# A nanobody against an ABM domain-containing protein

Target, an ABM domain-containing protein: MTVTLMWEARAVPGRGAELLAWARAQRLDAAPLRRETFTAPGDRVLVLTWWEGDGDGVPELPEPPAELLTRPVHRWRFTSLGVDAPPGGAGPLLGDAAPGGGAPRGGA

Starting nanobody (VHH): QVQLQESGGGLVQPGGSLRLSCAASGSVSSIAAMGWYRQPPGKQREWVATIIDERSKLYADSVKGRFAISRDNAKNTVYLQMNDLKPEDTAVYYCNAILRRSISWGQGTQVTVSS

Here is the predicted structure of the unmutated complex.
């Protein structure tokens, strides 16, 4: 079983780059299967980490300095249902994938 | 606790160069990143650049290609090399250090770009 931990924060307007730098500087005490960092409009930073098992006892990103944030960090745990095949990749991914955007399969 | 001391400011002609330094002392092992901000006369303080490590450097659009941030971990010092300086770069420049739960600031160093 694979668990995805979501860490999402919004900086004070104009401090998004500082929040991003802080988030990317944070070391975890164990290596996740995968770690990705994203930005979005509105000075938002998202970090996703994937872990083998049920997520018990895995390291999490801490709270940033409070002066950087407009609200508390949003945290959530997801069960990962696996990776969908990308549409139009180098391999023969045939016709039924969402062209132009490989949305995760698995509707609710 | 972390204490920061900036140096290297001064008066320079347009097109000139300066190198700012920021020496960190105290609990320096707790520093996650270091950076520079500036406050132009009569304006709000604005972000300039941040360094996490040599692979992770971020710059404001207004300074990209002209300014370069670097860090000497042995000296616990961050530098801002400022080239092709313009009158609009005139400001008090502040160093900061990002820790896990707080941010430390220096007292600032004046940079004036004028003919």
């Amino acid at each position: 079983m694979t668990v995805t931990l979501m860490w999402e924060a919004r900086a004070v307007p104009g401090r998004g780059a500082e929040l991003l730098a802080w988030a990317r500087a944070q070391r975890l005490d164990a290596a996740p299967l995968r770690r990705e960092t994203f930005t979005a409009p509105g000075d938002r930073v998202l970090v996703l980490t994937w872990w083998e098992g049920d997520g018990d006892g895995v390291p999490e990103l801490p709270e940033p300095p409070a002066e950087l944030l407009t609200r508390p960090v949003h945290r959530w745990r997801f069960t990962s249902l696996g990776v969908d095949a990308p549409p139009g990749g180098a391999g023969p991914l045939l016709g039924d994938a969402a062209p132009g955007g490989g949305a995760p399969r698995g509707g609710a | 606790q972390v204490q920061l001391q900036e140096s290297g400011g001064g008066l320079v002609q347009p097109g000139g160069s300066l190198r700012l330094s920021c020496a960190a002392s105290g609990s320096v092992s707790s520093i996650a990143a270091m950076g520079w901000y500036r406050q132009p006369p009569g304006k709000q303080r604005e972000w300039v650049a941040t360094i996490i490590d040599e692979r992770s450097k971020l710059y404001a659009d207004s300074v990209k290609g002209r300014f370069a941030i670097s860090r000497d971990n042995a000296k616990n010092t961050v530098y801002l090399q400022m080239n092709d300086l313009k009158p609009e770069d005139t400001a008090v420049y502040y160093c900061n250090a990002i820790l896990r739960r707080s941010i430390s600031w220096g007292q600032g160093t004046q940079v004036t770009v004028s003919s």

The site centres on a target helix presenting Ala17, Glu18, Leu20, Ala21, Trp22, Arg24 and Ala25. It extends to target loop residues Gln26 and Arg27, and to a patch around Pro62, Pro65 and Glu67. The starting binder meets the helix with its framework, CDR2 and CDR3, and its CDR3 also reaches the proline patch.

All structures and binding effects here are computed, and none is measured. Numbering is sequential along each chain and follows no antibody scheme. Each variant is built on and compared with the incumbent, the best design so far.

## CDR2 on the helix and CDR3 near target Pro62

If Ile52Ser and Leu99Ile are applied to the binder, binding is predicted to go down. Binder Ile52 lies against target Ala21, Arg24 and Ala25, while the backbone of binder Leu99 hydrogen-bonds to target Trp22. The variant has no reliable placement on the target. Serine probably covers less of the helix, but either mutation could be responsible, and neither is kept.

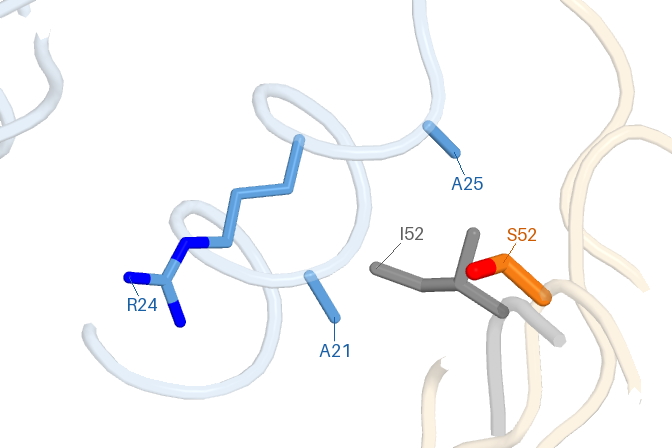
Ile52Ser beside target Ala21, Arg24 and Ala25, with the old side chain in gray, the new one in orange and target residues in blue. Only one of the repeated predictions is pictured each time, with dashes for its possible hydrogen bonds; the discussion ignores those that don't recur across predictions.

For Arg100Thr, the predicted call is no real difference. The binder's arginine rests against target Pro62, whereas threonine makes a backbone hydrogen bond to target Trp22. Binder Leu58 also loses its contact with target Ala21. The gain and losses may roughly cancel, and the starting design remains the incumbent.

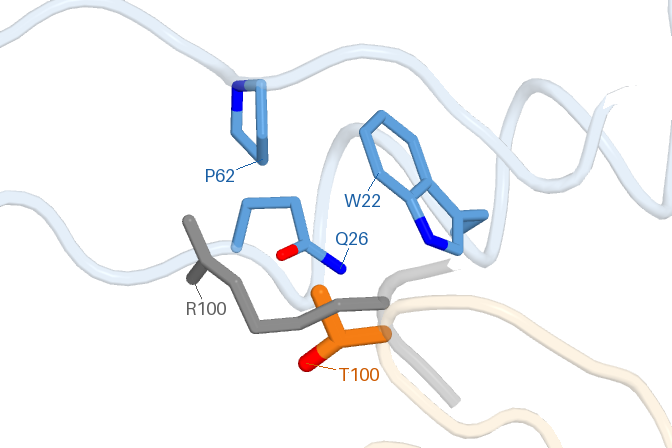
Arg100Thr with target Trp22, Gln26 and Pro62.

The computed binding verdict on Arg100Lys is steady. Lysine preserves the positive charge and the contact with target Pro62, and adds a backbone hydrogen bond to target Trp22. The two long, flexible side chains appear about interchangeable here, so the incumbent keeps Arg100.

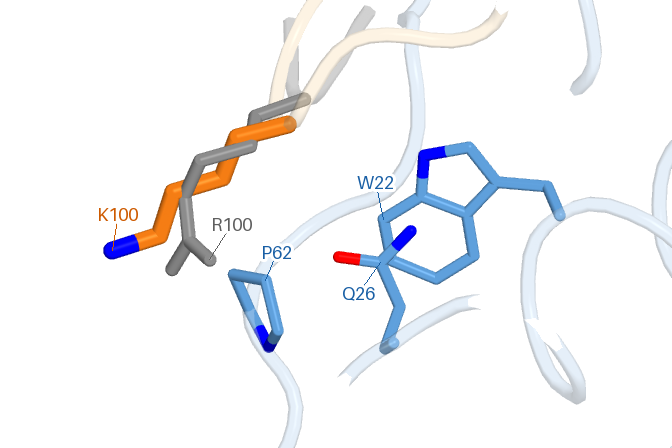
Arg100Lys with target Trp22, Gln26 and Pro62.

If the binder takes Leu58Asn, binding is expected to go up. Leucine sits against target Ala21, while asparagine only grazes target Arg24. Elsewhere, binder Ile98 gains contact with target Ala21 and binder Ile103 leaves target Pro65. A polar group may be more comfortable near the arginine, although the contacts do not clearly explain the gain. This variant becomes the incumbent.

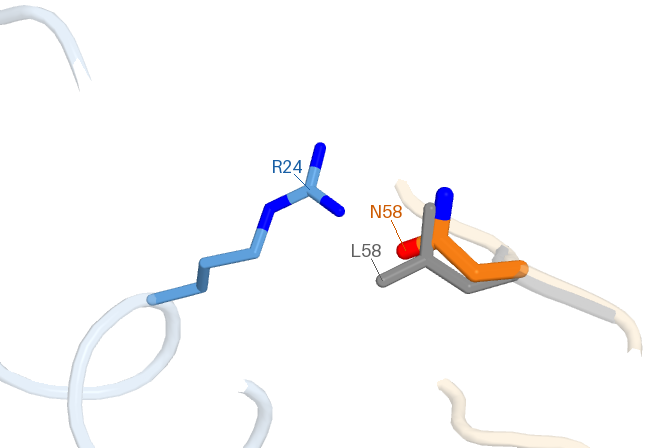
Leu58Asn near target Arg24, with the old binder laid onto the new pose.

## Around target Ala25, Ala21 and the proline patch

For Ala32Ile, the predicted call is worse. The methyl group of this CDR1 alanine touches target Ala25, and with isoleucine the model finds no dependable binding arrangement. Two alanines let their backbones approach closely, so a larger, branched side chain plausibly lacks room. The binder keeps Ala32.

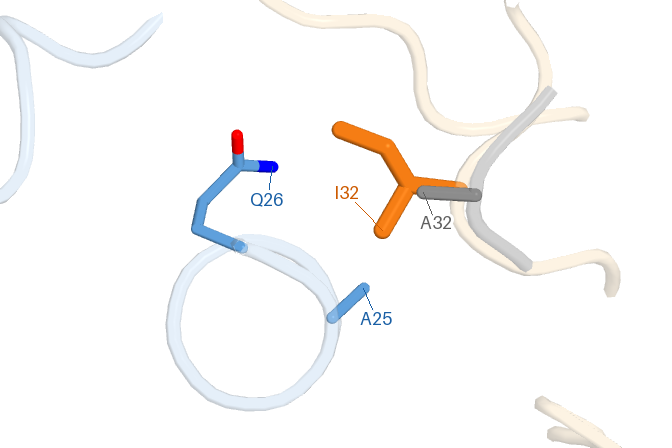
Ala32Ile near target Ala25 and Gln26, with the variant laid onto the earlier pose.

The modelled binding verdict on Ser102Thr with Ile103Asn is greatly worsened. In the incumbent, Ser102 just brushes target Pro65 and Ile103 leans on target Leu68. The variant cannot be placed with confidence. Losing a nonpolar contact with the leucine is one possible cause, but it cannot be separated from the added branching at binder position 102. Both mutations are dropped.

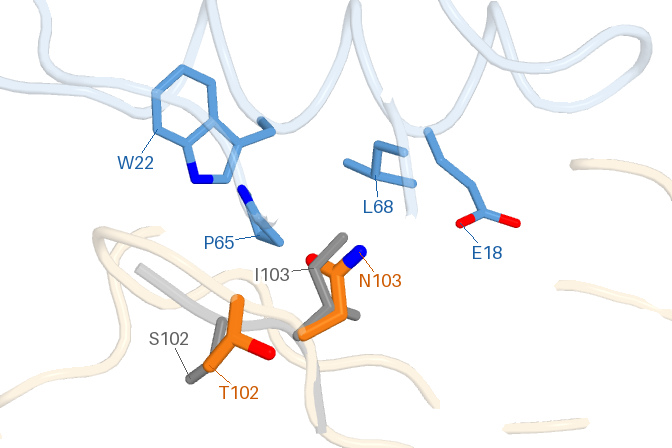
Ser102Thr and Ile103Asn laid onto the earlier pose, with target Glu18, Trp22, Pro65 and Leu68.

If Thr50Phe is applied to the binder, predicted binding goes down. Both threonine and phenylalanine lie against target Ala21, so the contacts alone do not explain the drop. The aromatic ring may be too bulky for a position directly facing the helix. The incumbent retains Thr50.

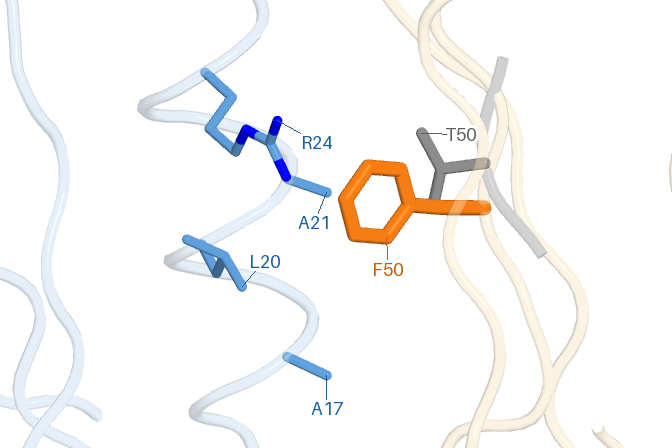
Thr50Phe with target Ala17, Leu20, Ala21 and Arg24.

For Arg100Leu, the computed call is worse. In this incumbent, Arg100 touches target Pro62, hydrogen-bonds through its own backbone to target Trp22, and bonds to the backbone of target Arg27. Leucine leaves the pose uncertain. Since threonine and lysine are tolerated in the starting design, the trouble may be a bulky, wholly nonpolar side chain near polar backbone groups. The mutation is not kept.

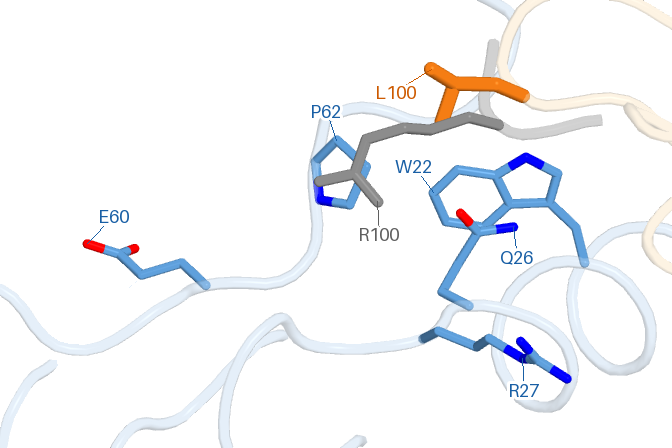
Arg100Leu with target Trp22, Gln26, Arg27, Glu60 and Pro62.

## The helix face from target Leu20 to Ala25

The predicted binding verdict on Asn58Tyr is improved. Where asparagine hardly reaches target Arg24, tyrosine hydrogen-bonds to it and lies across target Leu20, Ala21 and Arg24. Tyrosine seems to suit this mixed surface, with a ring to cover nonpolar atoms and a hydroxyl to serve as a polar partner.

The pose also shifts. Binder Tyr37 gains a hydrogen bond to target Glu18, binder Trp47 settles against that glutamate, and binder Ala32 moves from target Ala25 to Arg27. Binder Ile98 loses target Ala21, and binder Leu99 loses its backbone bond to target Trp22. The gain may therefore reflect the whole rearrangement. The Tyr58 variant becomes the incumbent.

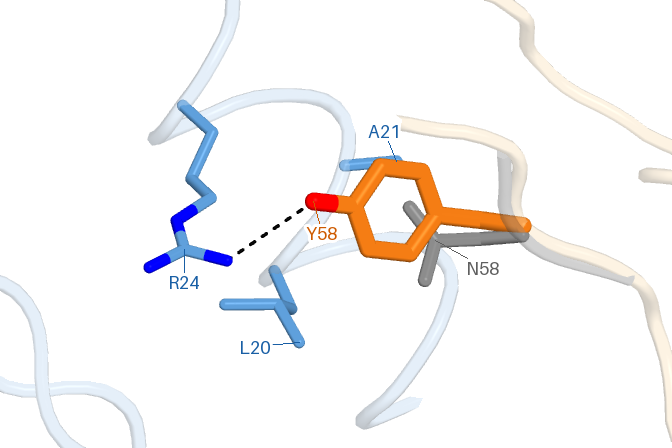
Asn58Tyr with target Leu20, Ala21 and Arg24, the old binder laid onto the new pose.

If the binder takes Ala33Met, binding is predicted to fall sharply. Alanine makes only glancing contact with target Ala25, and the methionine variant has no convincing pose. A light contact need not mean spare room, and the longer side chain may crowd the helix or the binder's own loops. The incumbent keeps Ala33.

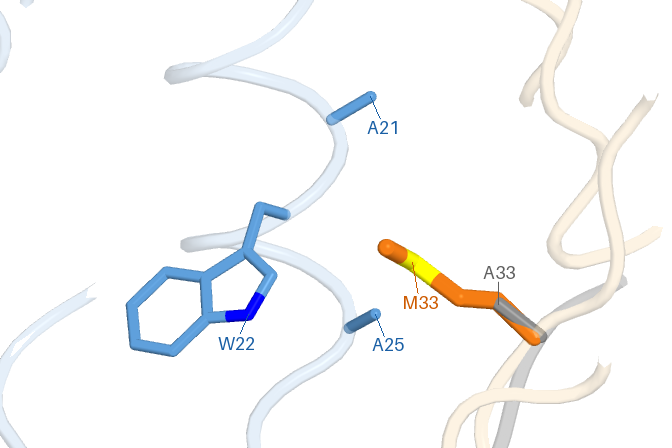
Ala33Met laid onto the earlier pose, with target Ala21, Trp22 and Ala25.

For Ile52Asn with Ile98Ala, the modelled call is far worse. Binder Ile52 covers target Arg24 and Ala25, and binder Ile98 meets the same alanine. With both changed, no trustworthy complex emerges. One mutation adds polarity and the other removes bulk, probably stripping nonpolar cover from this end of the helix. Their separate effects are unknown, and neither is retained.

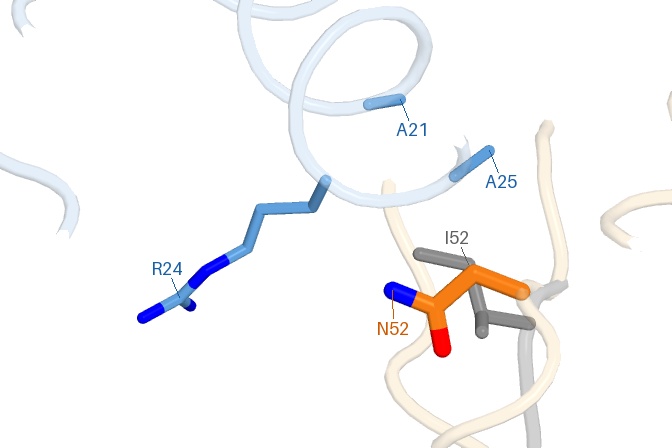
Ile52Asn laid onto the earlier pose, with target Ala21, Arg24 and Ala25.

The computed binding verdict on Ala32Asp is greatly worsened. Binder Ala32 now rests against target Arg27, so aspartate might seem to offer a salt bridge, yet the variant's placement is unresolved. Together with the isoleucine result, this suggests a tight space that accepts neither extra bulk nor a partly buried charge. Alanine stays.

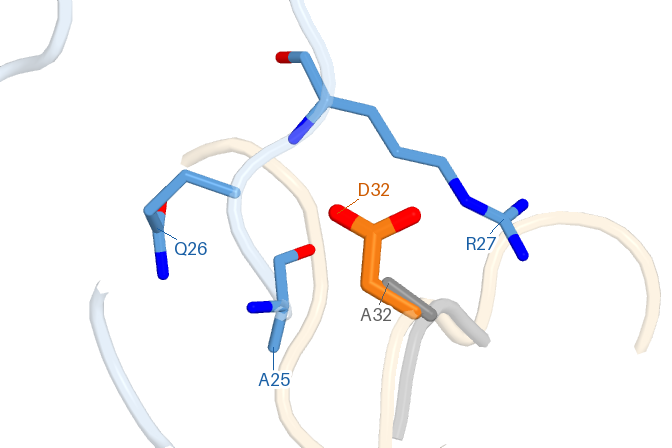
Ala32Asp laid onto the earlier pose, with target Ala25, Gln26 and Arg27.

## The helix and the loop that follows it

If Ser29Gly and Tyr59Glu are applied to the binder, binding is expected to drop steeply. Binder Ser29 and Tyr59 only skim target Arg27 and Ala17, respectively, and neither replacement holds a lasting contact. The pose shifts, bringing binder Ile103 against target Pro65, but binder Tyr58 loses its hydrogen bond to target Arg24 and binder Ile98 leaves target Ala25. One or both original residues may help position the main contacts. The incumbent stands.

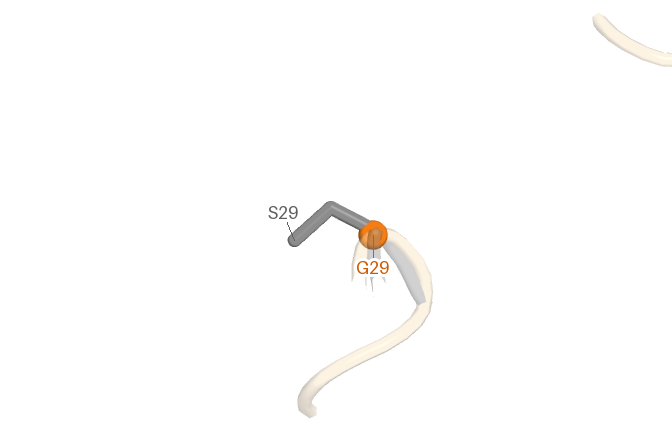
Ser29Gly with the old binder laid onto the new pose and no target residue close enough to draw.

For Thr50Leu with Arg101Asp, the predicted call is far worse. Binder Thr50 sits against target Ala21, and binder Arg101 lightly touches target Asp29. The variant has no well-defined pose. Leucine could crowd the helix, as suspected for phenylalanine, and the new aspartate could repel target Asp29. The pair does not distinguish these explanations, and both mutations are discarded.

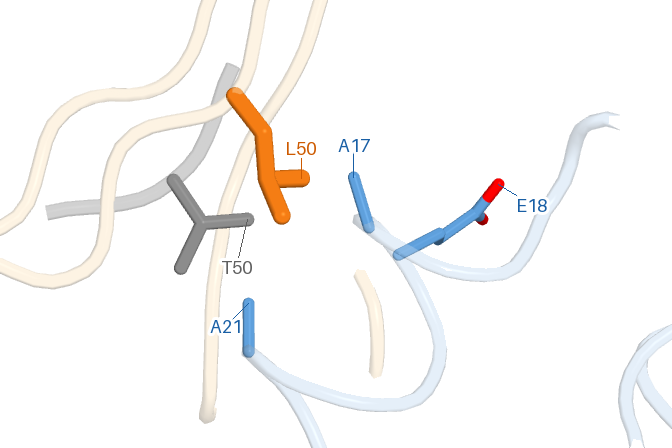
Thr50Leu with target Ala17, Glu18 and Ala21.

The modelled binding verdict on Arg101Leu is greatly worsened. The binder trades arginine's faint contact with target Asp29 for a leucine resting on target Pro62. That new contact does not account for the loss, though a nonpolar side chain may be poorly suited to the surroundings of an acidic residue. The incumbent keeps Arg101.

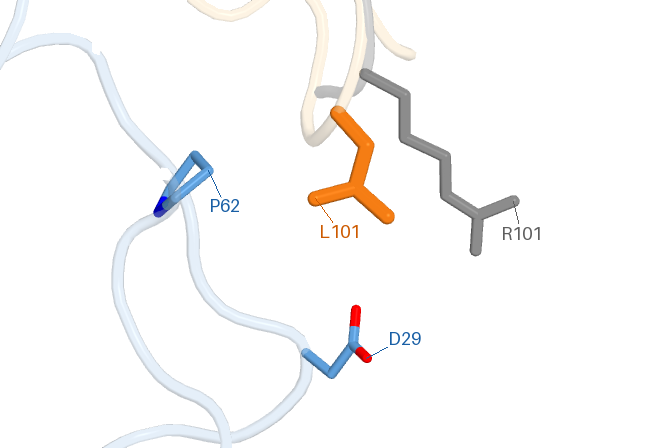
Arg101Leu with target Asp29 and Pro62.

If the binder takes Ile98Thr, predicted binding goes far down. Isoleucine presses against target Ala25, while threonine maintains no consistent target contact. Threonine is similarly branched but shorter and more polar, so this single mutation suggests that the position needs nonpolar reach. The binder retains Ile98.

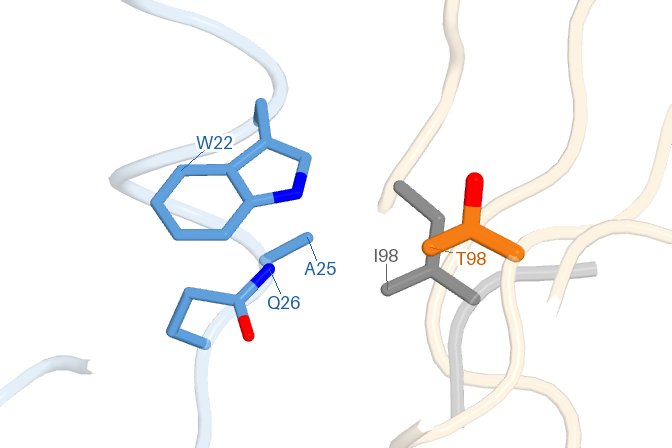
Ile98Thr with target Trp22, Ala25 and Gln26.

For Arg101Ser, the computed call is essentially no difference. Serine gives up the marginal contact with target Asp29 and finds no stable replacement. The positive charge thus appears dispensable, and the contrast with leucine suggests that staying polar matters more here. The incumbent is unchanged.

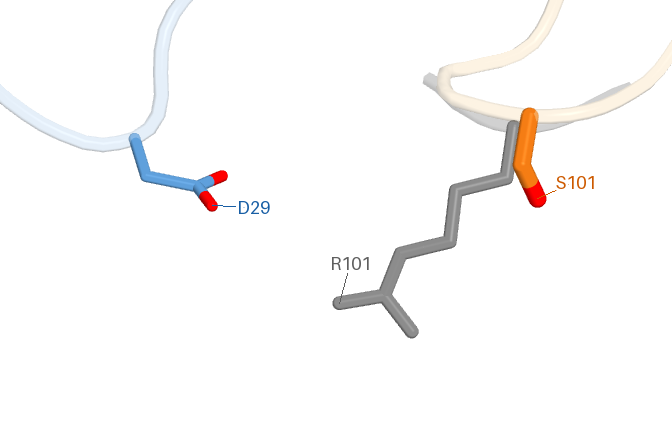
Arg101Ser with target Asp29.

The predicted binding verdict on Ile52Arg is greatly worsened. Isoleucine fits against target Arg24 and Ala25, whereas the arginine variant cannot be reliably positioned. A long, positive side chain may clash with or repel target Arg24. Serine and asparagine here also occur in losing variants, although alongside other mutations, which is consistent with a need for nonpolar contact. The binder keeps Ile52.

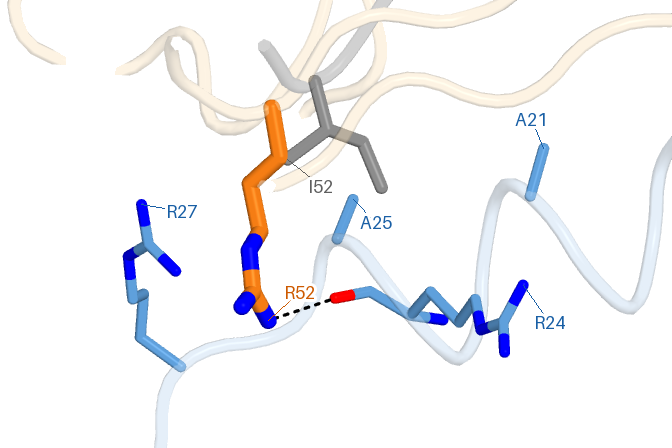
Ile52Arg laid onto the earlier pose, with target Ala21, Arg24, Ala25 and Arg27.

If Arg100Gly and Ile103Arg are applied to the binder, binding is predicted to go up. Binder position 100 exchanges its salt bridge with target Asp29 for a backbone hydrogen bond to target Gln26. At binder position 103, where isoleucine scarcely meets target Pro65, arginine lies along the proline and forms a salt bridge with target Glu67. Binder Ala32 also regains contact with target Ala25.

Glycine may let CDR3 bend toward the target loop, while arginine's hydrocarbon stem and charged tip plausibly match a proline beside a glutamate. Neither mutation is tested alone, so the credit belongs to the pair, and both are carried forward.

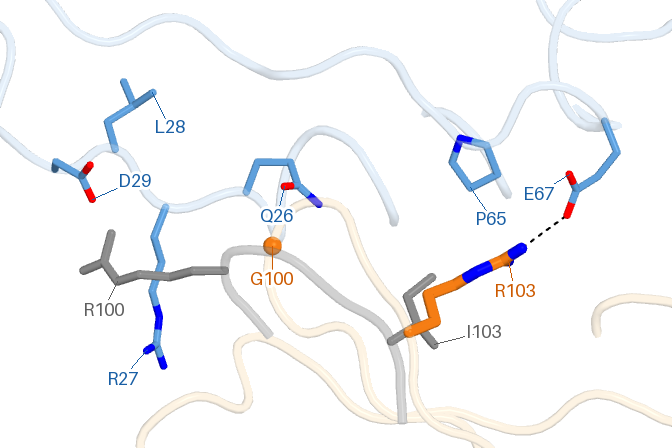
Arg100Gly and Ile103Arg with target Gln26, Arg27, Leu28, Asp29, Pro65 and Glu67.

## The whole interface

The best design overall: QVQLQESGGGLVQPGGSLRLSCAASGSVSSIAAMGWYRQPPGKQREWVATIIDERSKYYADSVKGRFAISRDNAKNTVYLQMNDLKPEDTAVYYCNAILGRSRSWGQGTQVTVSS

It differs from the start by Leu58Tyr, Arg100Gly and Ile103Arg. Its predicted binding is far better, and its interface is modelled with confidence.

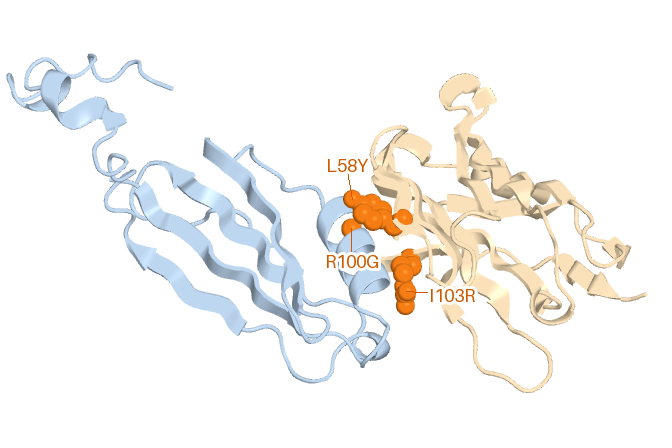
The final complex, with the target in pale blue, the binder in pale orange and side chains that differ from the start as orange spheres.

The predictions favor a close, largely nonpolar fit around target Ala21 and Ala25. The binder supplies isoleucines at 52 and 98 and small side chains at 32, 33 and 50. Binder Tyr58 extends the cover to target Leu20 and hydrogen-bonds to target Arg24. Framework residues Tyr37 and Trp47 hold target Glu18, although no variant tests them.

Beyond the helix, the predictions favor polar contacts. The backbones of binder Ser29 and Ile31 bond to target Arg27. In CDR3, the favored pairing is a flexible Gly100 near target Gln26 with a long, positive Arg103 reaching target Glu67. Binder Arg101 ends up against target Pro62, though serine does about as well there in the preceding incumbent.

The changes to avoid in the binder, according to these predictions, are extra bulk at 32, 33 or 50, charge at 32 or 52, a shorter polar residue at 98, and leucine at 100 or 101. Lightly contacting residues also deserve care, since changing them can accompany a large predicted loss.